Scientist: The target is a DUF1425 domain-containing protein from an unclassified Zixibacteria bacterium, possibly just one domain of it.

Its sequence: MIFITFILNSACMFTATQVKRTPIELTHPVVYKELSLKPQVGVLKTEDDIVNGLLQAKVILKNMVNWTVNCEVKVKFRDKDGFDLEDPWGWFPLTLESSELKTFTRIAPSPEAVNYTVIIQKASIDR

The starting nanobody, numbered sequentially rather than by an antibody scheme: EVQLVESGGGVVQPGGSLRLSCVASRIPISLIQMAWYRQTPGNQRDWLATISSIGKASYADSVKGRFTVSRDNAKNTVYLQMNSLRPEDTALYYCRDFYFDYWGQGTLVTVSS

Computed backbone of the complex, before any changes:
Amino acid sequence: MIFITFILNSACMFTATQVKRTPIELTHPVVYKELSLKPQVGVLKTEDDIVNGLLQAKVILKNMVNWTVNCEVKVKFRDKDGFDLEDPWGWFPLTLESSELKTFTRIAPSPEAVNYTVIIQKASIDR
Amino acid sequence: EVQLVESGGGVVQPGGSLRLSCVASRIPISLIQMAWYRQTPGNQRDWLATISSIGKASYADSVKGRFTVSRDNAKNTVYLQMNSLRPEDTALYYCRDFYFDYWGQGTLVTVSS
Repeated sequence: MIFITFILNSACMFTATQVKRTPIELTHPVVYKELSLKPQVGVLKTEDDIVNGLLQAKVILKNMVNWTVNCEVKVKFRDKDGFDLEDPWGWFPLTLESSELKTFTRIAPSPEAVNYTVIIQKASIDR
Repeated sequence: EVQLVESGGGVVQPGGSLRLSCVASRIPISLIQMAWYRQTPGNQRDWLATISSIGKASYADSVKGRFTVSRDNAKNTVYLQMNSLRPEDTALYYCRDFYFDYWGQGTLVTVSS
């Protein structure tokens, strides 16, 4: 009984969930074209996967304000030397209602991709 | 607005050197790939050099060994050091942002005796 409280240091229930997330979030920069978007649209986390030998970026975005935010999102995949790979899709328009969470997903254009940057800008009508 | 402003162009004799600067505003170049291009009248823009998001450089064969791309993150500036300049290097030189697809207005380099 006493060991359960002390063995909460055996954070085995928390350790497993924390280990999976830390390294990946630190390697995926987020760049805003308009710095005014940064307090409005947050990237809460990114999750990487391999789909048919290609890197998949799963980006979880949140509207951090209490009004609707319209933005455009892109993922720029990079090779091991940090050079950009061409993205055939371009900008994806995204509408976030108050406090909404949305997942944005992109698959790399080629197997050379090992990393990416999330890029966010104002919706075209707001530019 | 995001702006890219090139400078450092001018008139120089063959064999001379110039350093071009590209100052970026409202976009942090420390996290993005940047490149230099040049254009002669009547032709498309030619790629010259790219600096990757982690500082690795790649060059077109026509300028390899003569040109060096670099950046100064504290000044939000990308440089193109051009040595051993030739008359065929006469062109309008542009920097390019690959994340938001911005170009500068260009800086003119003239190599003539």

Where is the site?

Colleague: It spans target strands carrying Val31, Lys76, Arg78 and Ile119, and loop residues including Pro29, Lys33, Asp81 through Asp84, and Trp91. All structures and binding effects here are computed predictions, not laboratory measurements.

Scientist: In the binder's CDR3, Phe98 hydrogen-bonds through its backbone to target Lys76. Is F98H predicted to make the binder less sticky?

Colleague: No, about equally sticky. Histidine only grazes Lys76 and Asp84, and binder Lys56 loses its salt bridge to target Asp81, so neither lost bond seems essential. We keep the starting sequence as the working design.

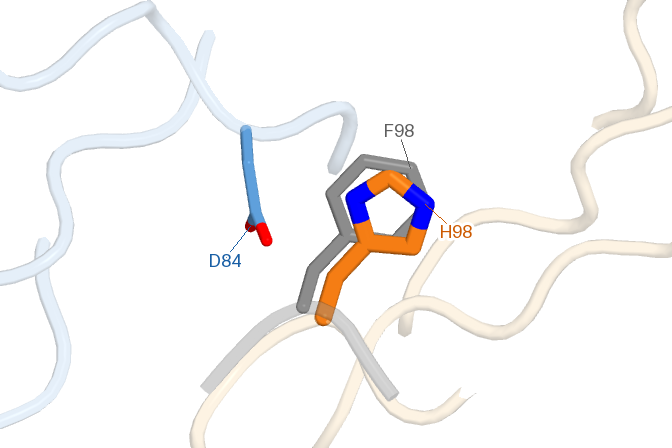
F98H near target Asp84, with the old side chain gray, the new one orange and target residues blue. The close-ups each come from a single predicted structure, whose polar contacts are dashed; the description keeps to bonds found in a majority of the models.

Scientist: Binder Tyr99 lies against target Lys76, Thr117 and Ile119, while Tyr102 hydrogen-bonds to Lys33. Do Y99W and Y102K leave modelled binding better or worse?

Colleague: Neither; it looks about equal. Tryptophan adds contact with Val31 and a hydrogen bond to Asp84, but the new lysine puts positive charge beside Lys33. These may cancel, and neither change stays.

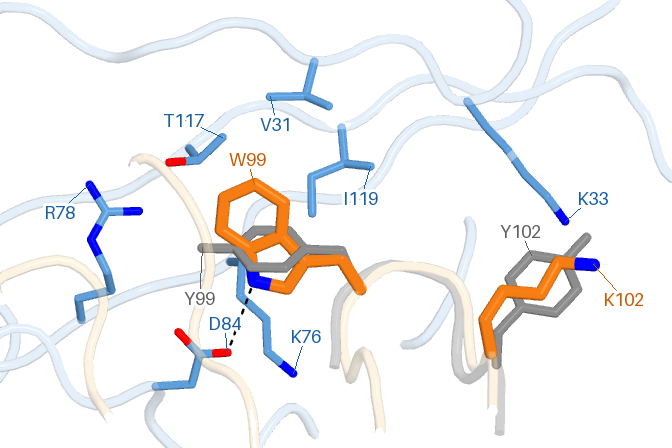
Y99W and Y102K with target Val31, Lys33, Lys76, Asp84 and Ile119.

Scientist: Ser52 in CDR2 bonds to target Asp81's backbone and nestles against Gly82 and Phe83. Binder Phe100 touches Val31, Tyr32, Lys33, Trp91 and Ile119. Do S52V and F100W weaken predicted binding?

Colleague: Yes, severely, and the binder cannot be placed reliably. Valine lacks serine's hydroxyl and tryptophan needs more room, so either could be responsible. Both are dropped.

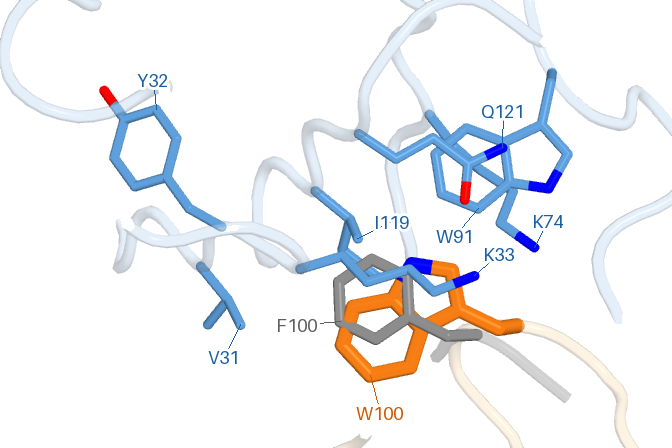
F100W among target Val31, Tyr32, Lys33, Trp91 and Ile119.

Scientist: Binder Thr50 rests on target Phe83. How should the T50D mutant rank against the working design?

Colleague: Far below it in predicted binding, with no dependable placement. Burying a carboxylate against an aromatic ring, in an already acidic loop, is probably costly. Thr50 stays.

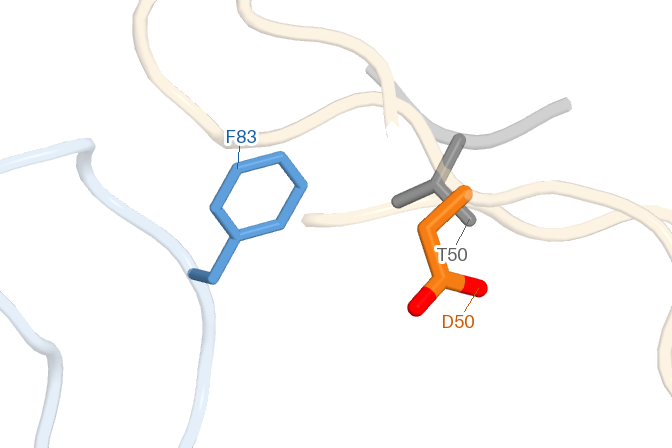
T50D beside target Phe83.

Scientist: Binder Ser58 also touches Phe83, and Tyr102 bonds to Lys33. What's the predicted outcome of S58T with Y102F?

Colleague: No meaningful shift, so neither is kept. Threonine preserves the Phe83 contact. Phenylalanine loses hold of Lys33, while binder Tyr99 gains a hydrogen bond to target Arg78. The Lys33 bond appears dispensable.

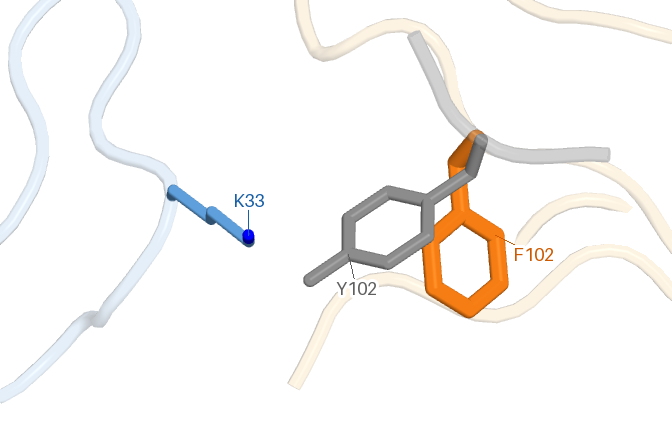
Y102F near target Lys33.

Scientist: Back to Ser52, bonded to the target's Asp81 backbone. With S52Y alone, is the binder expected to be less sticky?

Colleague: Yes, far less, and no trustworthy complex emerges. Together with the valine mutant, this suggests the loop needs a small hydrogen-bonding neighbor. Serine stays.

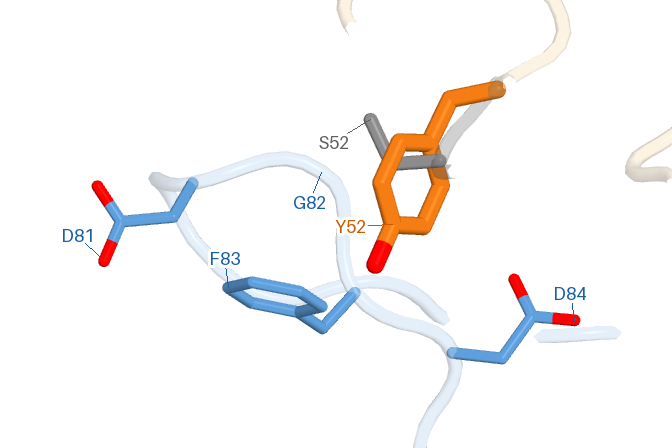
S52Y beside target Asp81, Gly82, Phe83 and Asp84.

Scientist: Leu31 in CDR1 just brushes target Val31, and Ser53 in CDR2 hydrogen-bonds to Arg78 and Gly82. Are L31Y and S53V predicted to bind better or worse?

Colleague: Better, and both enter the working design. Tyrosine covers Pro29 and Val31, while valine leans on Arg78 and keeps the backbone bond to Gly82. Added nonpolar contact may outweigh the lost serine bonds, though the credit can't be divided.

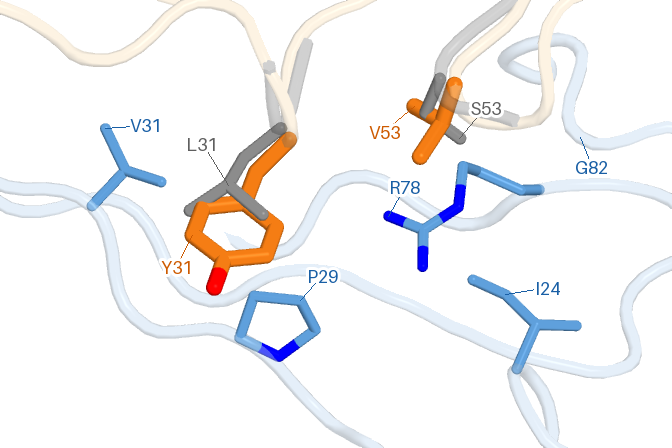
L31Y and S53V with target Pro29, Val31, Arg78 and Gly82.

Scientist: Ile32 in CDR1 has no lasting target contact. Does I32S weaken modelled binding?

Colleague: No, it looks unaffected. Serine makes no lasting contact either, which may explain the tolerance. Ile32 remains.

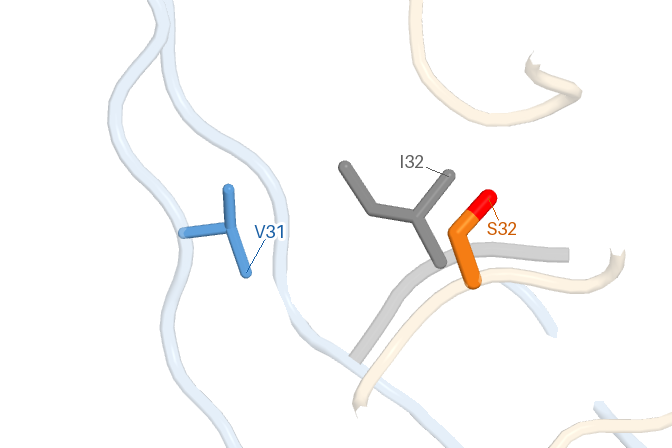
I32S near target Val31.

Scientist: Binder Tyr31 covers Pro29 and Val31. Tyr99 touches Lys76, Thr117 and Ile119, and now bonds to Arg78 and Asp84. Where does Y31D with Y99W rank?

Colleague: Below the working design in the predictions, so it is discarded. Aspartate leaves the nonpolar patch, and tryptophan gains Val31 but loses the Arg78 bond. Since Y99W appeared in a neutral pair earlier, I suspect the aspartate more.

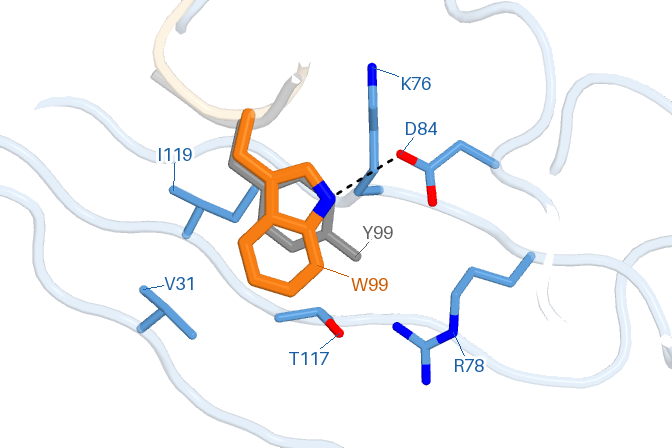
Y99W with target Val31, Lys76, Arg78, Asp84 and Ile119.

Scientist: What's the computed outcome of Y31R with T50I, replacing the binder's tyrosine over Pro29 and Val31 and its threonine on Phe83?

Colleague: A reduction in binding, and neither stays. Arginine keeps those contacts and bonds to target Val30's backbone. Isoleucine still touches Phe83, but binder Gln33 no longer does. Crowding there, or charge on the nonpolar patch, could be the cost.

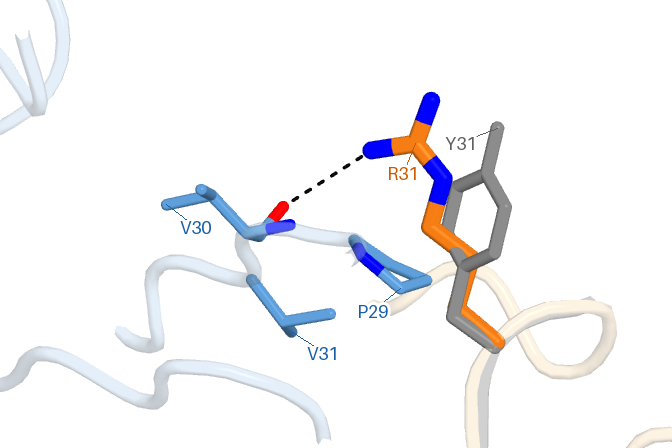
Y31R with target Pro29, Val30 and Val31.

Scientist: Take binder Tyr31 on that patch again, and Val53, which touches Arg78 and bonds to Gly82. Should Y31L with V53P be less sticky?

Colleague: Yes, less sticky by prediction, so both are set aside. Leucine still reaches Pro29 and Val31, but proline only skims Arg78 and Gly82. Having no backbone NH, it loses the Gly82 bond, a plausible cause.

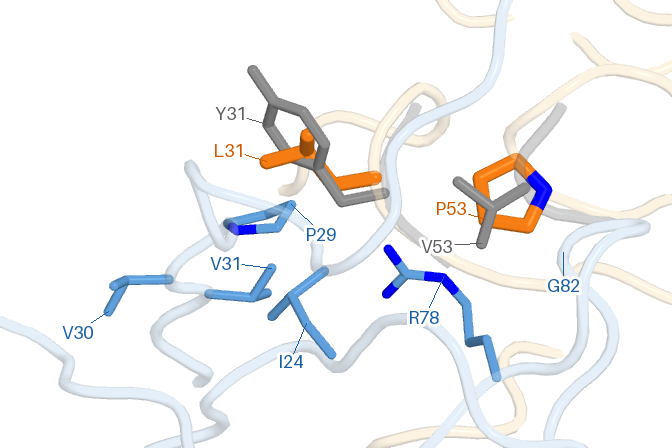
Y31L and V53P with target Pro29, Val31, Arg78 and Gly82.

Scientist: Lys56 in CDR2 touches Phe83 and salt-bridges to Asp81; binder Tyr99 lies over Lys76, Thr117 and Ile119, bonding to Arg78 and Asp84. Is predicted binding better or worse with K56H and Y99Q?

Colleague: Worse, so neither is adopted. Histidine loses the salt bridge. Glutamine gains a backbone bond to Lys74 but gives up Thr117 and tyrosine's bonds. Its polarity may suit Ile119 poorly, though either change could matter.

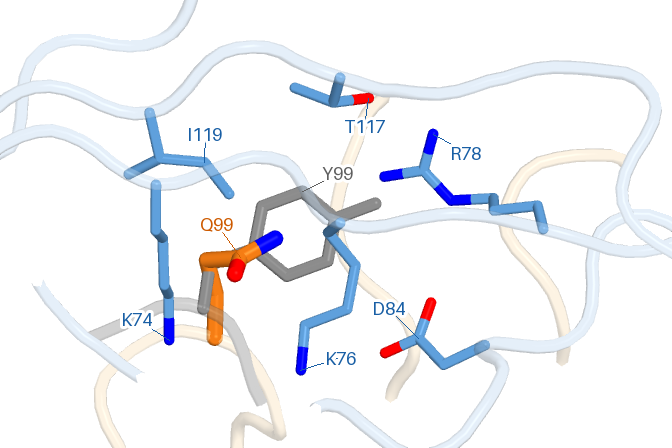
Y99Q with target Lys74, Lys76, Arg78, Asp84 and Ile119.

Scientist: In CDR2, Ile54 sits against target Asp81, and Ala57 hardly reaches Phe83. Do I54V and A57L weaken binding in the model?

Colleague: Yes, and both are dropped. Their own contacts look unchanged. Lys56 loses its salt bridge, but that also happened with the neutral F98H, so the contacts offer no clear explanation.

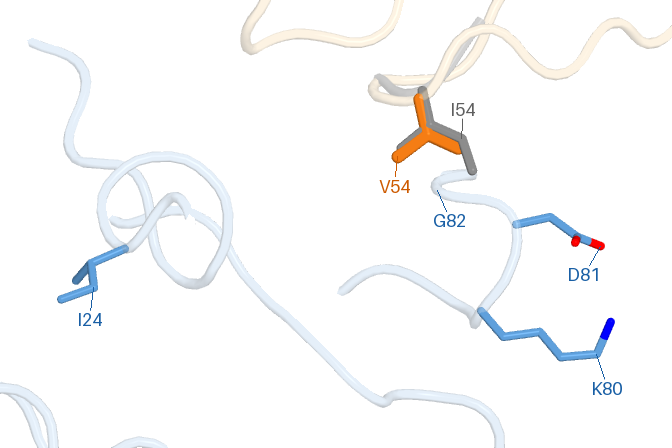
I54V near target Lys80, Asp81 and Gly82.

Scientist: How does Y99I alone rank, replacing the binder tyrosine that touches Lys76, Thr117 and Ile119 and bonds to Arg78 and Asp84?

Colleague: Above the working design in predicted binding, so it is carried forward. Isoleucine keeps only Lys76 and Ile119, so contacts alone don't explain the gain. A compact, branched hydrocarbon may fit better between Ile119 and the lysine's aliphatic stem.

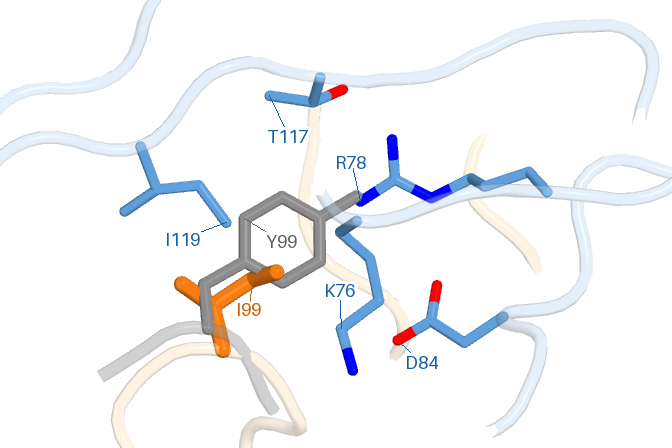
Y99I with target Lys76, Arg78, Asp84, Thr117 and Ile119.

Scientist: Binder Ile54 touches Asp81, and Phe98 now only grazes Lys76 and Asp84. What's the expected outcome of I54N with F98E?

Colleague: An improvement, and both join the working design. Asparagine bonds to Asp81's backbone and touches Gly82, while glutamate merely brushes Asp84. The new bond is the likelier reason, but neither change is tested alone.

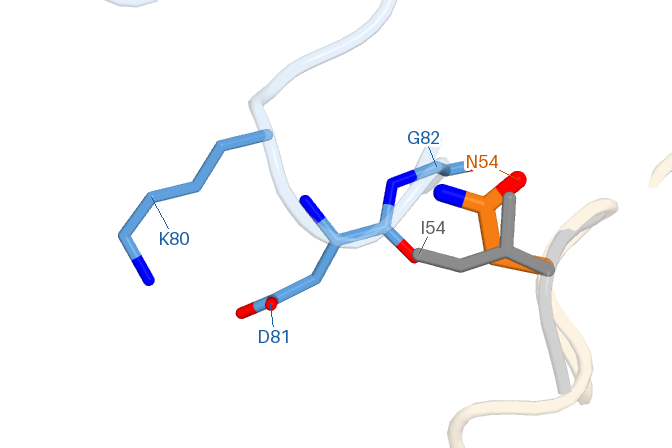
I54N with target Lys80, Asp81 and Gly82.

Scientist: Binder Ile99 touches Lys76 and Ile119, and Phe100 meets Val31, Lys33, Trp91 and Ile119. Do I99L and F100Y make the binder less sticky in the prediction?

Colleague: Yes, so neither is kept. Leucine loses Lys76 and tyrosine loses Val31, suggesting that this surface is sensitive to small differences in shape.

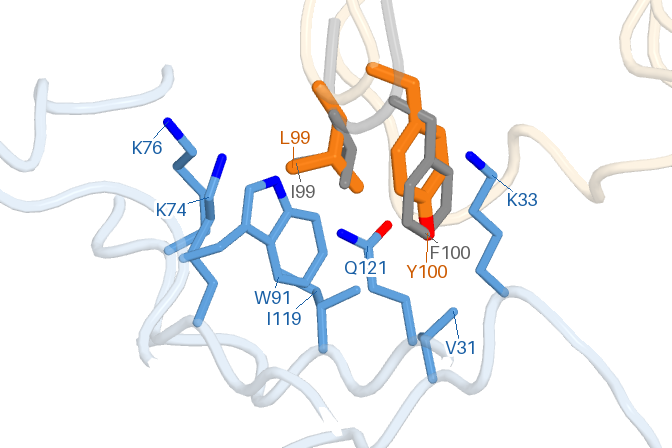
I99L and F100Y with target Val31, Lys33, Lys76, Trp91 and Ile119.

Scientist: Which design is best overall?

Colleague: The one carrying L31Y, S53V, I54N, F98E and Y99I. It is predicted to bind far better than the start, with a confidently modelled interface.

Its sequence: EVQLVESGGGVVQPGGSLRLSCVASRIPISYIQMAWYRQTPGNQRDWLATISVNGKASYADSVKGRFTVSRDNAKNTVYLQMNSLRPEDTALYYCRDEIFDYWGQGTLVTVSS

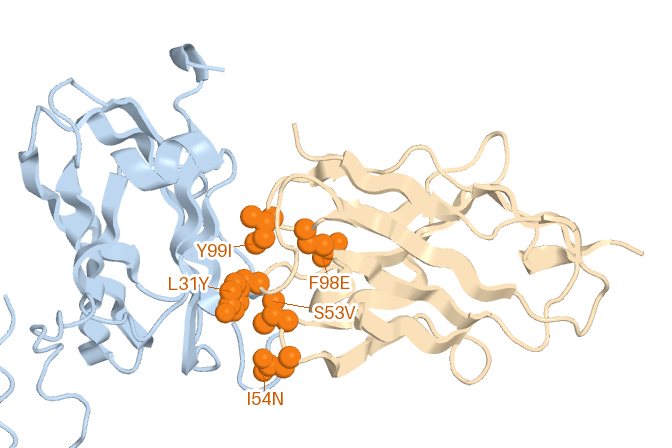
The final complex, with the target pale blue, the binder pale orange and side chains differing from the start as orange spheres.

Scientist: So what does this target want from a binder?

Colleague: Around its Asp81 to Asp84 loop, the predictions favor backbone hydrogen bonds from binder Gln33, Ser52, Val53 and Asn54, with small, uncharged Thr50 and Ser58 against Phe83. On the neighboring surface they favor aromatic Tyr31 over Pro29 and Val31, branched Ile99 against Lys76 and Ile119, and Phe100 between Val31 and Trp91. Binder positions 32, 98 and 102 look more forgiving.

The clearest things to avoid are bulk at 52 and negative charge at 50. On evidence from paired changes only, the predictions also disfavor charge at 31, proline at 53 and larger rings at 100.